# Editing a nanobody against a Pseudomonas transcriptional regulator

The target is a DNA-binding transcriptional regulator from the Pseudomonas syringae group.

Target sequence: MLNAHNVTSLCNLMSELYILLANAVAERWQSEDDLAPFMQSQQRLQASFEQQDVRMFVEESFNVMRAAYPFANNLYLEETVENLQPSMSRSYFLALEQRKAEMSEYLTLFGDMLAAVLTRDLAQIRVVLTRYCQRSCQLVLSALEAS

Starting nanobody, numbered sequentially along its chain: QVQLVESGGGSVQAGGSLRLSCAASGNISSFLAVGWFRQAPGKEREGVAALFVFFLLAYYADSVKGRFTVSLDNAKNTVYLQMNSLKPEDTALYYCAAVNNFKSGDLFDPSDYAYWGQGTQVTVSA

Here is the predicted structure of the unmutated complex.
């Protein structure tokens, strides 16, 4: 069960784990074949936004991080993300379901993260993912207060 | 081996519109990104807009956001730059460029772009 302190702690940790994953992709991708899973994720996120399908949007938002695992090649990072992500994805789904208009902001941030990965800009990856995680944390905290 | 050719430049009064074209001799979808750059007399070449071709993601310099739009016609192997609400400070020689991979991490760093067109002049009168 998540409370405000645990949500903040989880967001802070997940932010750093996602930065590690995105950095690994940025440092190691070589071809369009390496990027195809992220292209598919972008397309599914765009489609779910257009359909206002929050479940699909949230599922893809977290599934894309699994596509980064082969680039990181770090079993402990994978295990840590897999252990923590279900609580985050569930909390994010419940919160976003109440504020569907915010999907467009997260879609924009995903595009910004892709651009930073494609240019291998590790500093920008940190900026974008920190902002993404701060916004999603605020969303989840707001939903907890309303419940 | 790949050639880029810009067209569509010209003279227009402030507030007017122009559309620039960047036609590729090869498969434009084989590039990671196509960028538009400009150079005014006495100034350094600066990035204006870029399109990540595979992802269809477009990015713009702050000075042109909301006025310029980049797009791709894959069938014609051409990237366009639609320039609206033109200002005298947009006067410059405009280049398209293409890149397969970035080294510097800056989308608008000209040194990362391996292929360049010859440029097309845009002149905006007050």
């Amino acid at each position: 069960m998540l409370n405000a302190h645990n949500v903040t702690s989880l967001c802070n940790l997940m932010s750093e784990l996602y930065i590690l994953l995105a950095n690994a992709v940025a440092e190691r991708w070589q071809s369009e074949d390496d990027l195809a899973p992220f292209m598919q994720s972008q397309q599914r996120l765009q489609a779910s936004f257009e359909q206002q399908d929050v479940r699909m949007f949230v599922e893809e938002s977290f599934n894309v991080m699994r596509a980064a695992y082969p680039f990181a090649n770090n079993l402990y990072l994978e295990e840590t993300v897999e252990n923590l992500q279900p609580s985050m994805s569930r909390s994010y789904f419940l919160a976003l379901e109440q504020r569907k208009a915010e999907m467009s902001e997260y879609l924009t941030l995903f595009g910004d993260m892709l651009a930073a990965v494609l240019t291998r800009d590790l500093a920008q990856i940190r900026v974008v993912l920190t902002r993404y995680c701060q916004r999603s944390c605020q969303l989840v905290l707001s939903a907890l207060e309303a419940s | 081996q790949v050639q880029l050719v810009e067209s569509g430049g010209g003279s227009v009064q402030a507030g007017g519109s122009l559309r620039l074209s960047c036609a590729a001799s090869g498969n434009i979808s084989s590039f990671l990104a196509v960028g538009w750059f400009r150079q005014a007399p006495g100034k350094e070449r600066e990035g204006v807009a870029a399109l990540f071709v595979f992802f269809l993601l477009a990015y713009y310099a702050d000075s042109v956001k909301g006025r310029f739009t980049v797009s791709l016609d894959n069938a014609k192997n051409t990237v366009y730059l639609q320039m609206n609400s033109l200002k005298p400070e947009d006067t410059a020689l405009y280049y398209c460029a293409a890149v397969n991979n970035f080294k510097s991490g800056d989308l608008f760093d000209p040194s990362d772009y391996a292929y360049w067109g010859q440029g097309t002049q845009v002149t905006v009168s007050a």

All structures and binding effects here are computed, and only experiments could confirm them.

## Candidate 1: F54L/S104N

The binder's Phe54, in the CDR2 loop, lies against target Glu32, Leu35, Ala36 and Met39, while Ser104 in CDR3 has no stable contact. According to the prediction, F54L/S104N makes the binder better at holding the target, and it becomes the parent sequence.

Leu54 touches only target Glu32 and Met39, and Asn104 finds no lasting partner. Elsewhere, binder Leu32 gains target Leu118, and binder Leu107 loses target Thr119. The smaller leucine may let the loops settle differently, but either edit could be responsible.

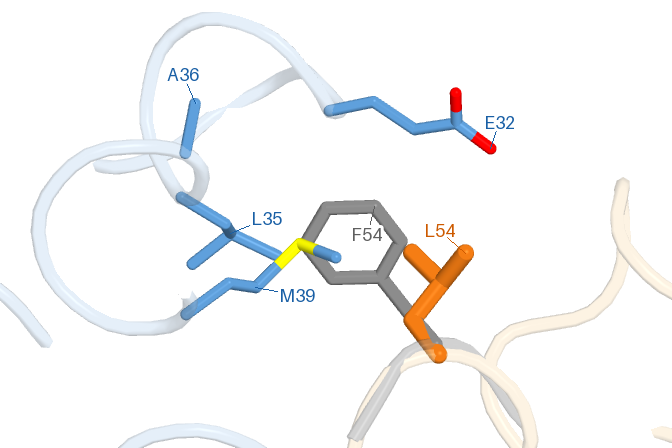
F54L, with the old side chain in gray, the new one in orange, and target Glu32, Leu35, Ala36 and Met39 in blue. Here and below, any dashes link polar atoms that lie close in one sampled model; some don't hold up in repeat predictions, and the text doesn't count them.

## Candidate 2: L57I/F102R

Binder Leu57 in CDR2 rests on target Gly111 and Leu114, and Phe102 in CDR3 covers target Thr119. The predicted change in binding for L57I/F102R is a large decrease, so the parent sequence stays.

The variant cannot be placed reliably on the target, leaving its contacts unknown. Isoleucine branches closer to the backbone than leucine, and arginine replaces a flat ring with a flexible, charged chain. Either could spoil a close fit.

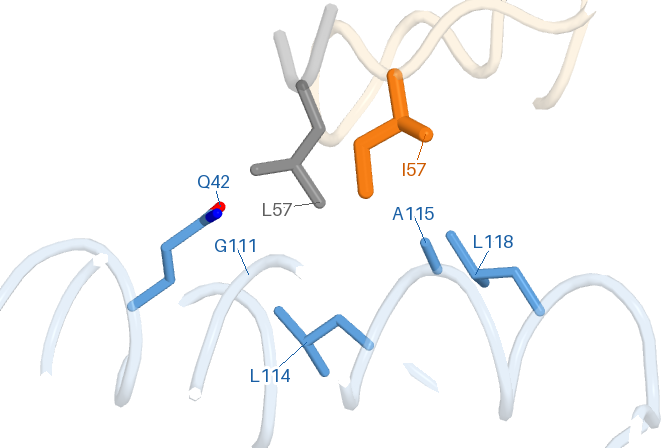
L57I beside target Gln42, Gly111, Leu114, Ala115 and Leu118.

## Candidate 3: L54M/F55G/Y59M

In the binder's CDR2, Leu54 touches target Glu32 and Met39. Phe55 sits among target Leu35, Phe38, Met39, Gln42, Leu114 and Leu118, with a backbone hydrogen bond to Gln42. Tyr59 rests on target Ala115 and hydrogen-bonds to the Asp112 side chain and the backbone of Gly111 and Asp112. As modelled, L54M/F55G/Y59M likely gives a far looser binder than the parent sequence, and it is dropped.

No dependable binding geometry emerges. Glycine would vacate a hydrophobic pocket, and methionine lacks tyrosine's hydroxyl, so these edits could mask any effect of L54M.

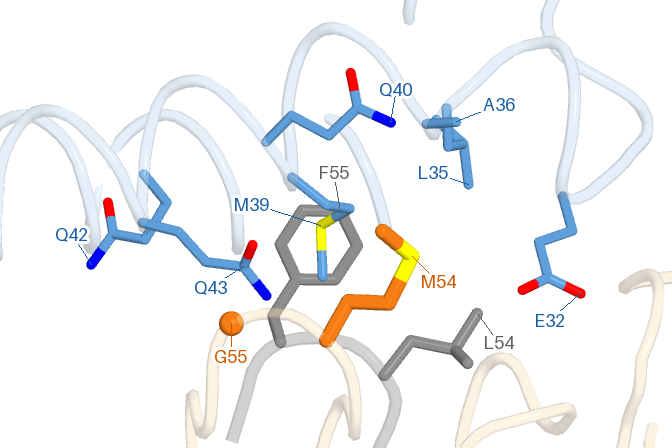
F55G and L54M with nearby target residues, including Glu32, Leu35, Met39 and Gln42.

## Candidate 4: F102E/G105H

In the binder's CDR3, Phe102 lies on target Thr119, and Gly105 grazes target Thr119 and Asp121. In terms of predicted binding, F102E/G105H makes the binder far inferior to the parent sequence, and it is set aside.

Its position on the target is uncertain. Glutamate may be repelled by target Asp121, while histidine may crowd a turn that suits glycine.

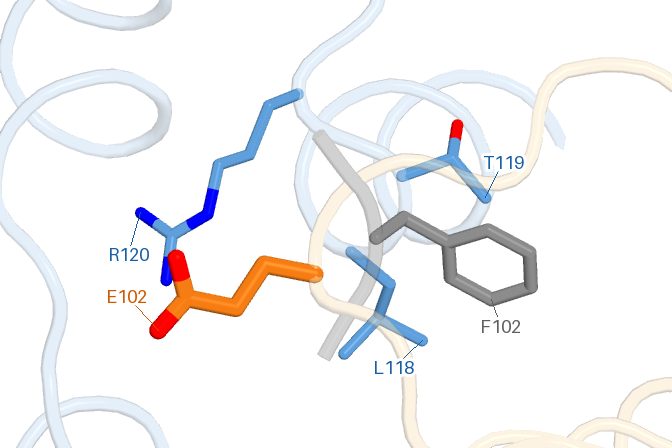
F102E near target Leu118, Thr119 and Arg120.

## Candidate 5: S29N/L57Q/F102L

Binder Ser29 in CDR1 has no persistent contact, Leu57 meets target Gly111 and Leu114, and Phe102 meets target Thr119. After S29N/L57Q/F102L, the computed affinity is much lower, and the parent sequence is retained.

The model settles on no convincing complex. Glutamine would bring a polar amide to a nonpolar patch, and leucine may not reproduce the broad face of a ring, but these effects cannot be separated.

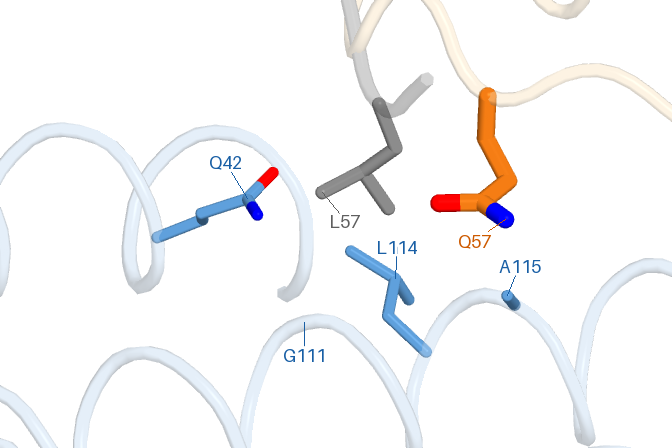
L57Q with target Gln42, Gly111, Leu114 and Ala115.

## Candidate 6: S29L/L32Y

In the binder's CDR1, Ser29 lacks a regular partner, and Leu32 lies against target Trp29 and Leu118. According to the structural model, S29L/L32Y greatly decreases binding, and neither edit is kept.

Leu29 brushes target Glu32. Tyr32 keeps target Trp29, trades Leu118 for Leu35, and hydrogen-bonds to the backbone of Glu32. These reasonable contacts do not explain the loss, although the larger ring might disturb neighboring packing.

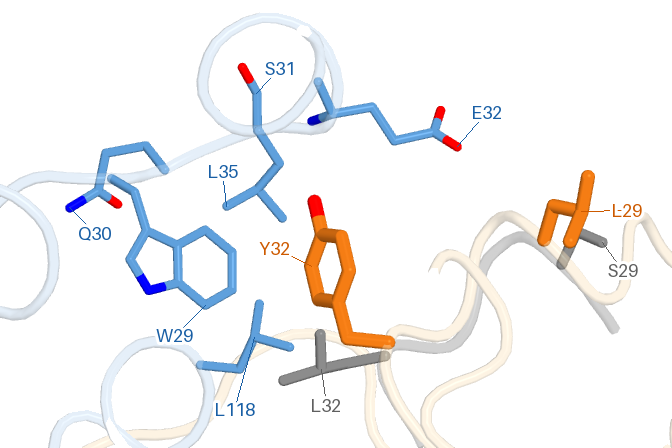
L32Y and S29L among target residues including Trp29, Glu32, Leu35 and Leu118.

## Candidate 7: F52V/F102N

Binder Phe52 in CDR2 spans target Ala115, Leu118 and Thr119, sharing the threonine with binder Phe102. According to the prediction, F52V/F102N makes the binder much worse at holding the target, so the parent sequence stands.

No trustworthy contacts can be read. Valine is short and asparagine polar, so together they probably leave this end of the target helix poorly covered.

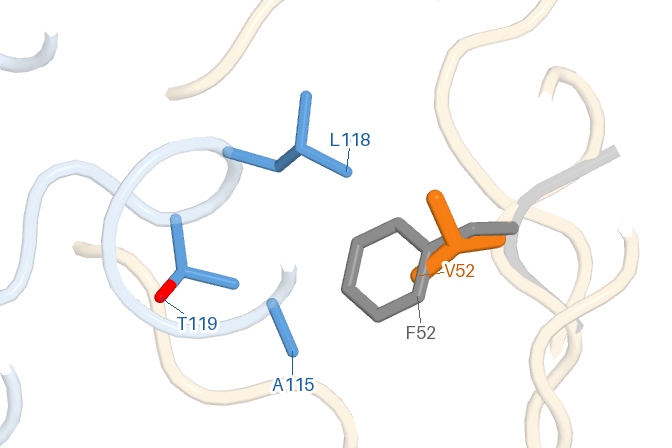
F52V, laid onto the pose of the parent sequence, with target Ala115, Leu118 and Thr119.

## Candidate 8: N101D/D112N

In CDR3, binder Asn101 hydrogen-bonds to target Arg120, while the binder's own Asp112 makes no sustained contact. The computed change in binding for N101D/D112N is an increase, and both edits join the parent sequence.

Asp101 now forms a salt bridge with target Arg120, and Asn112 remains unengaged. Pairing opposite charges is a plausible reason, achieved here without altering the binder's net charge, though D112N may also contribute.

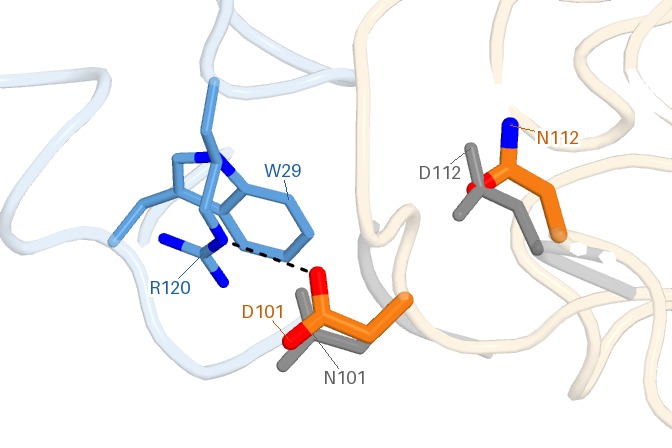
N101D and D112N with target Trp29 and Arg120.

## Candidate 9: L54M/D101S/A114D

Binder Leu54 touches target Glu32 and Met39, Asp101 pairs with target Arg120, and Ala114 in CDR3 has no stable contact. L54M/D101S/A114D is predicted to give a tighter binder than the parent sequence, which it replaces.

Met54 keeps leucine's partners and adds target Leu35. Neither Ser101 nor Asp114 holds the target steadily, so the salt bridge appears dispensable. Binder Leu57 shifts from target Leu114 to Ala115, and Tyr59 regains a hydrogen bond to the backbone of target Asp112. Long, flexible methionine may follow the helix surface better than leucine, though its effect is not isolated.

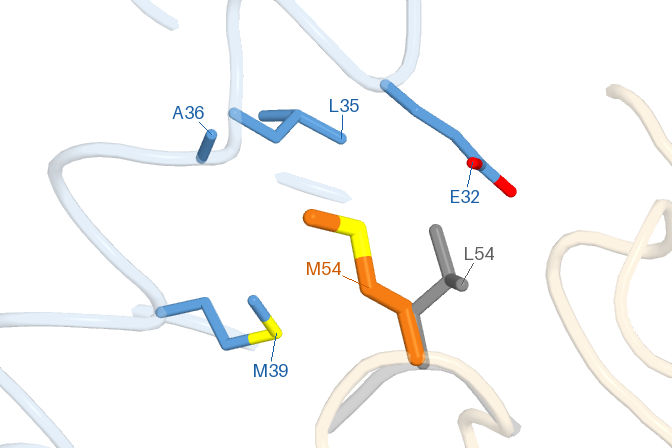
L54M against target Glu32, Leu35, Ala36 and Met39.

## Candidate 10: M54L/V99A

Binder Met54 lies along target Glu32, Leu35 and Met39, whereas Val99 in CDR3 has no regular target partner. In terms of modelled binding, M54L/V99A makes the binder inferior to the parent sequence, and it is dropped.

Leu54 loses target Leu35, and Ala99 adds no lasting contact. This fits a benefit from methionine's reach, although trimming valine could also weaken support for CDR3.

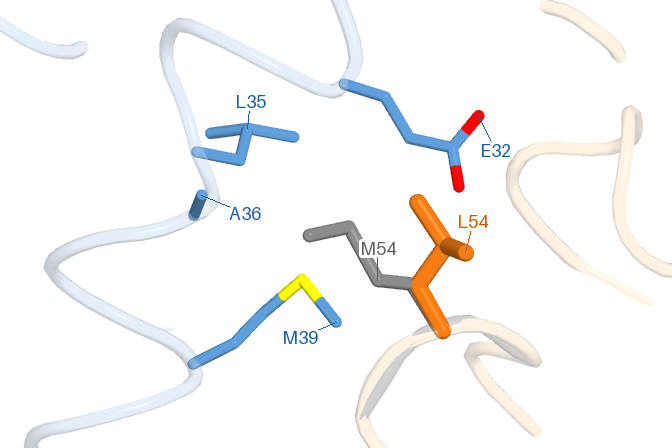
M54L beside target Glu32, Leu35, Ala36 and Met39.

## Candidate 11: A33S/M54L/A58P

Binder Ala33 in CDR1 and Ala58 in CDR2 make no persistent contacts, while Met54 meets target Glu32, Leu35 and Met39. After A33S/M54L/A58P, the expected affinity is far lower, and the parent sequence stays.

The binding mode is unresolved. Leu54 is compatible with a defined complex in earlier candidates, so suspicion falls on its companions. Proline in particular could distort the backbone between binder Leu57 and Tyr59.

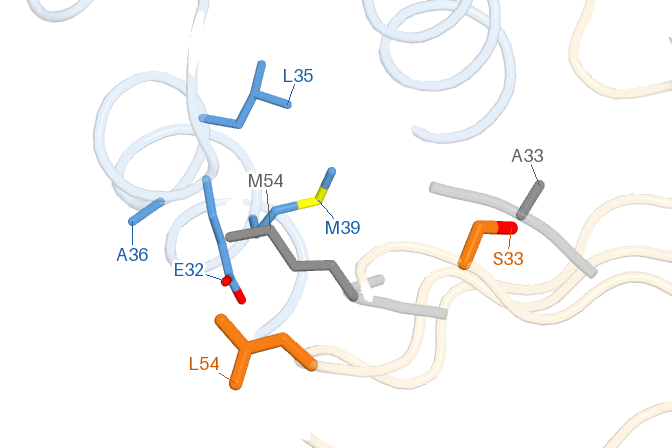
M54L and A33S with target Glu32, Leu35, Ala36 and Met39.

## Candidate 12: M54L/K103E

Binder Met54 contacts target Glu32, Leu35 and Met39, and Lys103 in CDR3 has no settled partner. According to the structural model, M54L/K103E decreases binding, and it is not carried forward.

Leu54 again loses target Leu35. Glu103 skims target Arg120, which gains hydrogen bonds from binder Ser101 and the Phe102 backbone. Binder Leu57 returns from target Ala115 to Leu114. The new polar contacts, which compete with water, may not repay the lost packing.

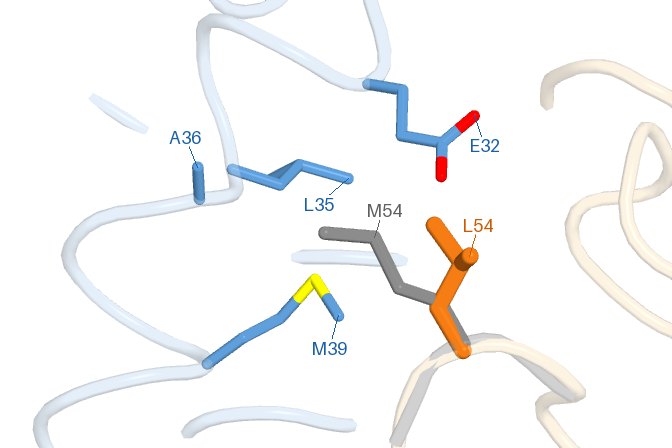
M54L facing target Glu32, Leu35, Ala36 and Met39.

## Candidate 13: L32Y/N104Q

Binder Leu32 sits against target Trp29 and Leu118, and Asn104 lightly touches target Thr119. According to the prediction, L32Y/N104Q makes the binder far worse at holding the target, leaving the parent sequence unchanged.

The complex is too uncertain to assign contacts. Tyr32 also accompanies the large loss in candidate 6, which suggests that the site suits a smaller, aliphatic residue, though neither candidate tests it alone.

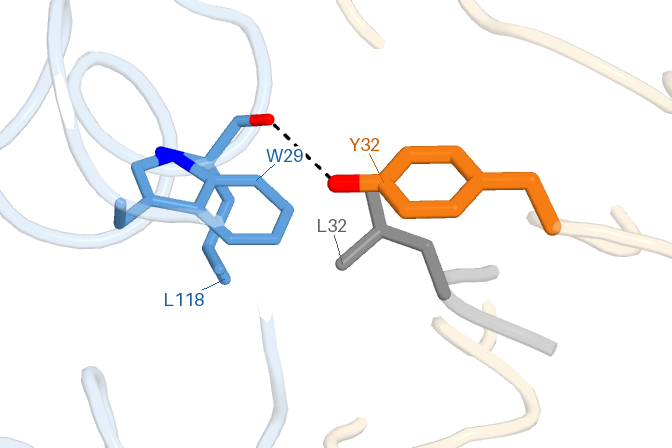
L32Y next to target Trp29 and Leu118.

## Candidate 14: F55Y/L57S/F102H

Binder Phe55 fills the pocket around target Phe38 and Leu114, Leu57 covers target Gly111 and Ala115, and Phe102 rests on target Thr119. The modelled change in binding for F55Y/L57S/F102H is a steep decrease, and the edits are discarded.

No reliable arrangement is found. Each edit makes a hydrophobic contact residue more polar, and burying polar groups without partners is probably costly.

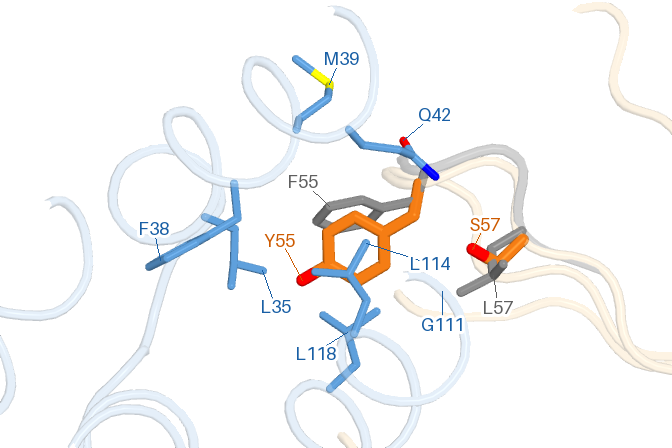
F55Y and L57S, laid onto the pose of the parent sequence, with target Leu35, Phe38, Met39, Gln42, Gly111, Leu114 and Leu118.

## Candidate 15: F55L/Y59A

Binder Phe55 occupies the same pocket, while Tyr59 rests on target Ala115 and hydrogen-bonds to target Gly111 and Asp112. F55L/Y59A is expected to give a much looser binder than the parent sequence, which is retained.

The model cannot position this variant with confidence. Leucine stays hydrophobic but fills less space, and alanine removes both ring and hydroxyl, so either edit could weaken the hold of CDR2.

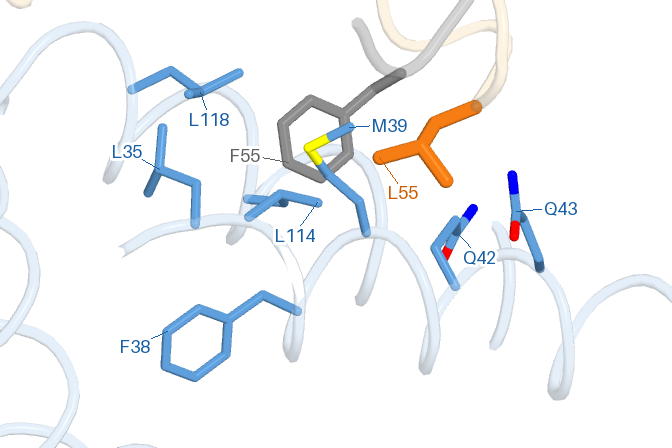
F55L among target residues including Leu35, Phe38, Met39, Leu114 and Leu118.

## Candidate 16: M54F/N104S

These edits restore starting residues where binder Met54 meets target Glu32, Leu35 and Met39, and Asn104 grazes target Thr119. In terms of computed binding, M54F/N104S is inferior to the parent sequence, and it is set aside.

Phe54 keeps methionine's partners and adds target Ala36, while Ser104 still brushes target Thr119. The extent of contact therefore does not explain the result. The rigid ring may fit less comfortably, or asparagine may help shape CDR3.

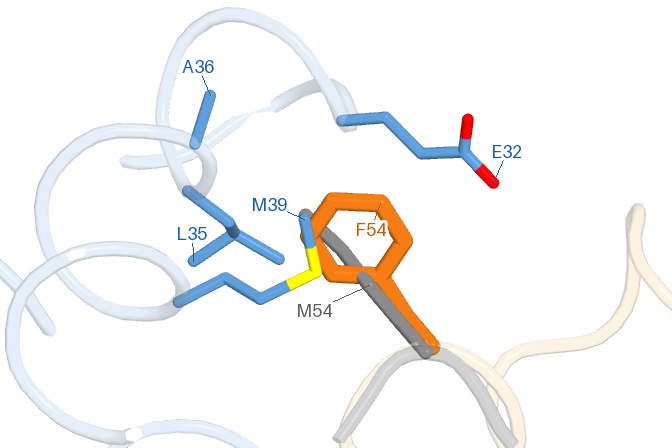
M54F against target Glu32, Leu35, Ala36 and Met39.

## Candidate 17: S29L/F52L/F102N

Binder Ser29 just reaches target Glu32, Phe52 covers target Ala115, Leu118 and Thr119, and Phe102 also meets that threonine. After S29L/F52L/F102N, the predicted affinity is much lower, and the parent sequence remains.

No clear bound structure results. As in candidate 7, both rings over target Thr119 are removed, and their loss is a likely cause.

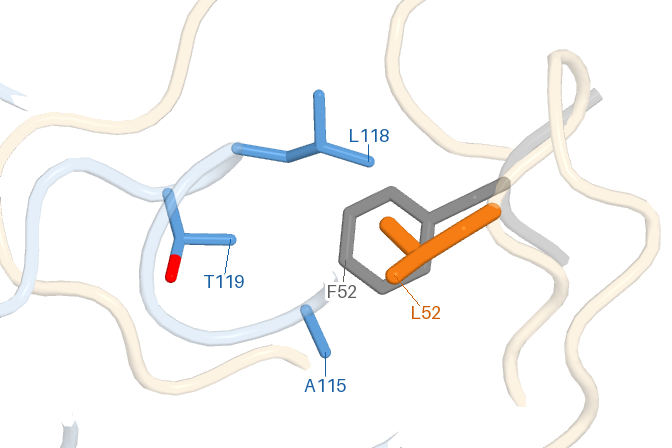
F52L with target Ala115, Leu118 and Thr119.

## The resulting design and what the target favors

The best design is candidate 9, which carries F54M/N101S/S104N/D112N/A114D relative to the start. It is predicted to bind far better than the starting nanobody, and its interface is modelled with confidence.

Final sequence: QVQLVESGGGSVQAGGSLRLSCAASGNISSFLAVGWFRQAPGKEREGVAALFVMFLLAYYADSVKGRFTVSLDNAKNTVYLQMNSLKPEDTALYYCAAVNSFKNGDLFDPSNYDYWGQGTQVTVSA

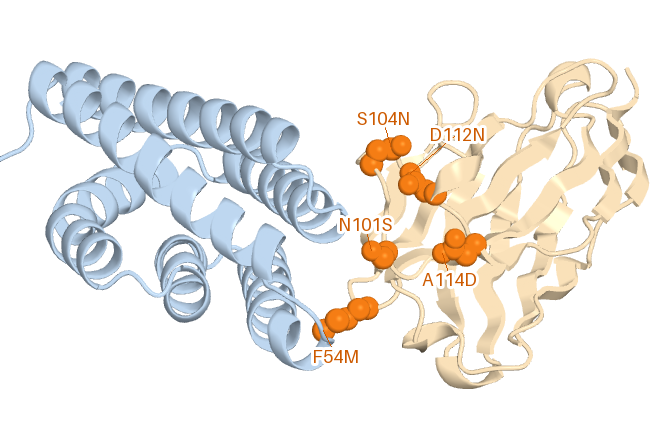
The final complex, with the target in pale blue, the binder in pale orange, and side chains that differ from the start as orange spheres.

The predictions favor a largely hydrophobic binder surface, centered on CDR2, lying across the target's helices. Phe55 fills the pocket lined by target Leu35, Phe38, Met39, Leu114 and Leu118. Tyr59 supplies a ring for target Ala115 and a hydroxyl for target Gly111 and Asp112. Aromatic Phe52 and Phe102 cover target Thr119, while leucines at binder positions 32 and 57 meet target Trp29 and Gly111, respectively. At binder position 54, flexible methionine reaching target Leu35 appears preferable to leucine or phenylalanine. Small polar residues suit binder position 101, where a salt bridge to target Arg120 seems optional.

The predictions disfavor shrinking the binder's aromatic anchors, making its hydrophobic contacts polar, enlarging Leu32 to tyrosine, and placing proline at position 58. Every candidate combines edits, so each of these preferences remains an inference.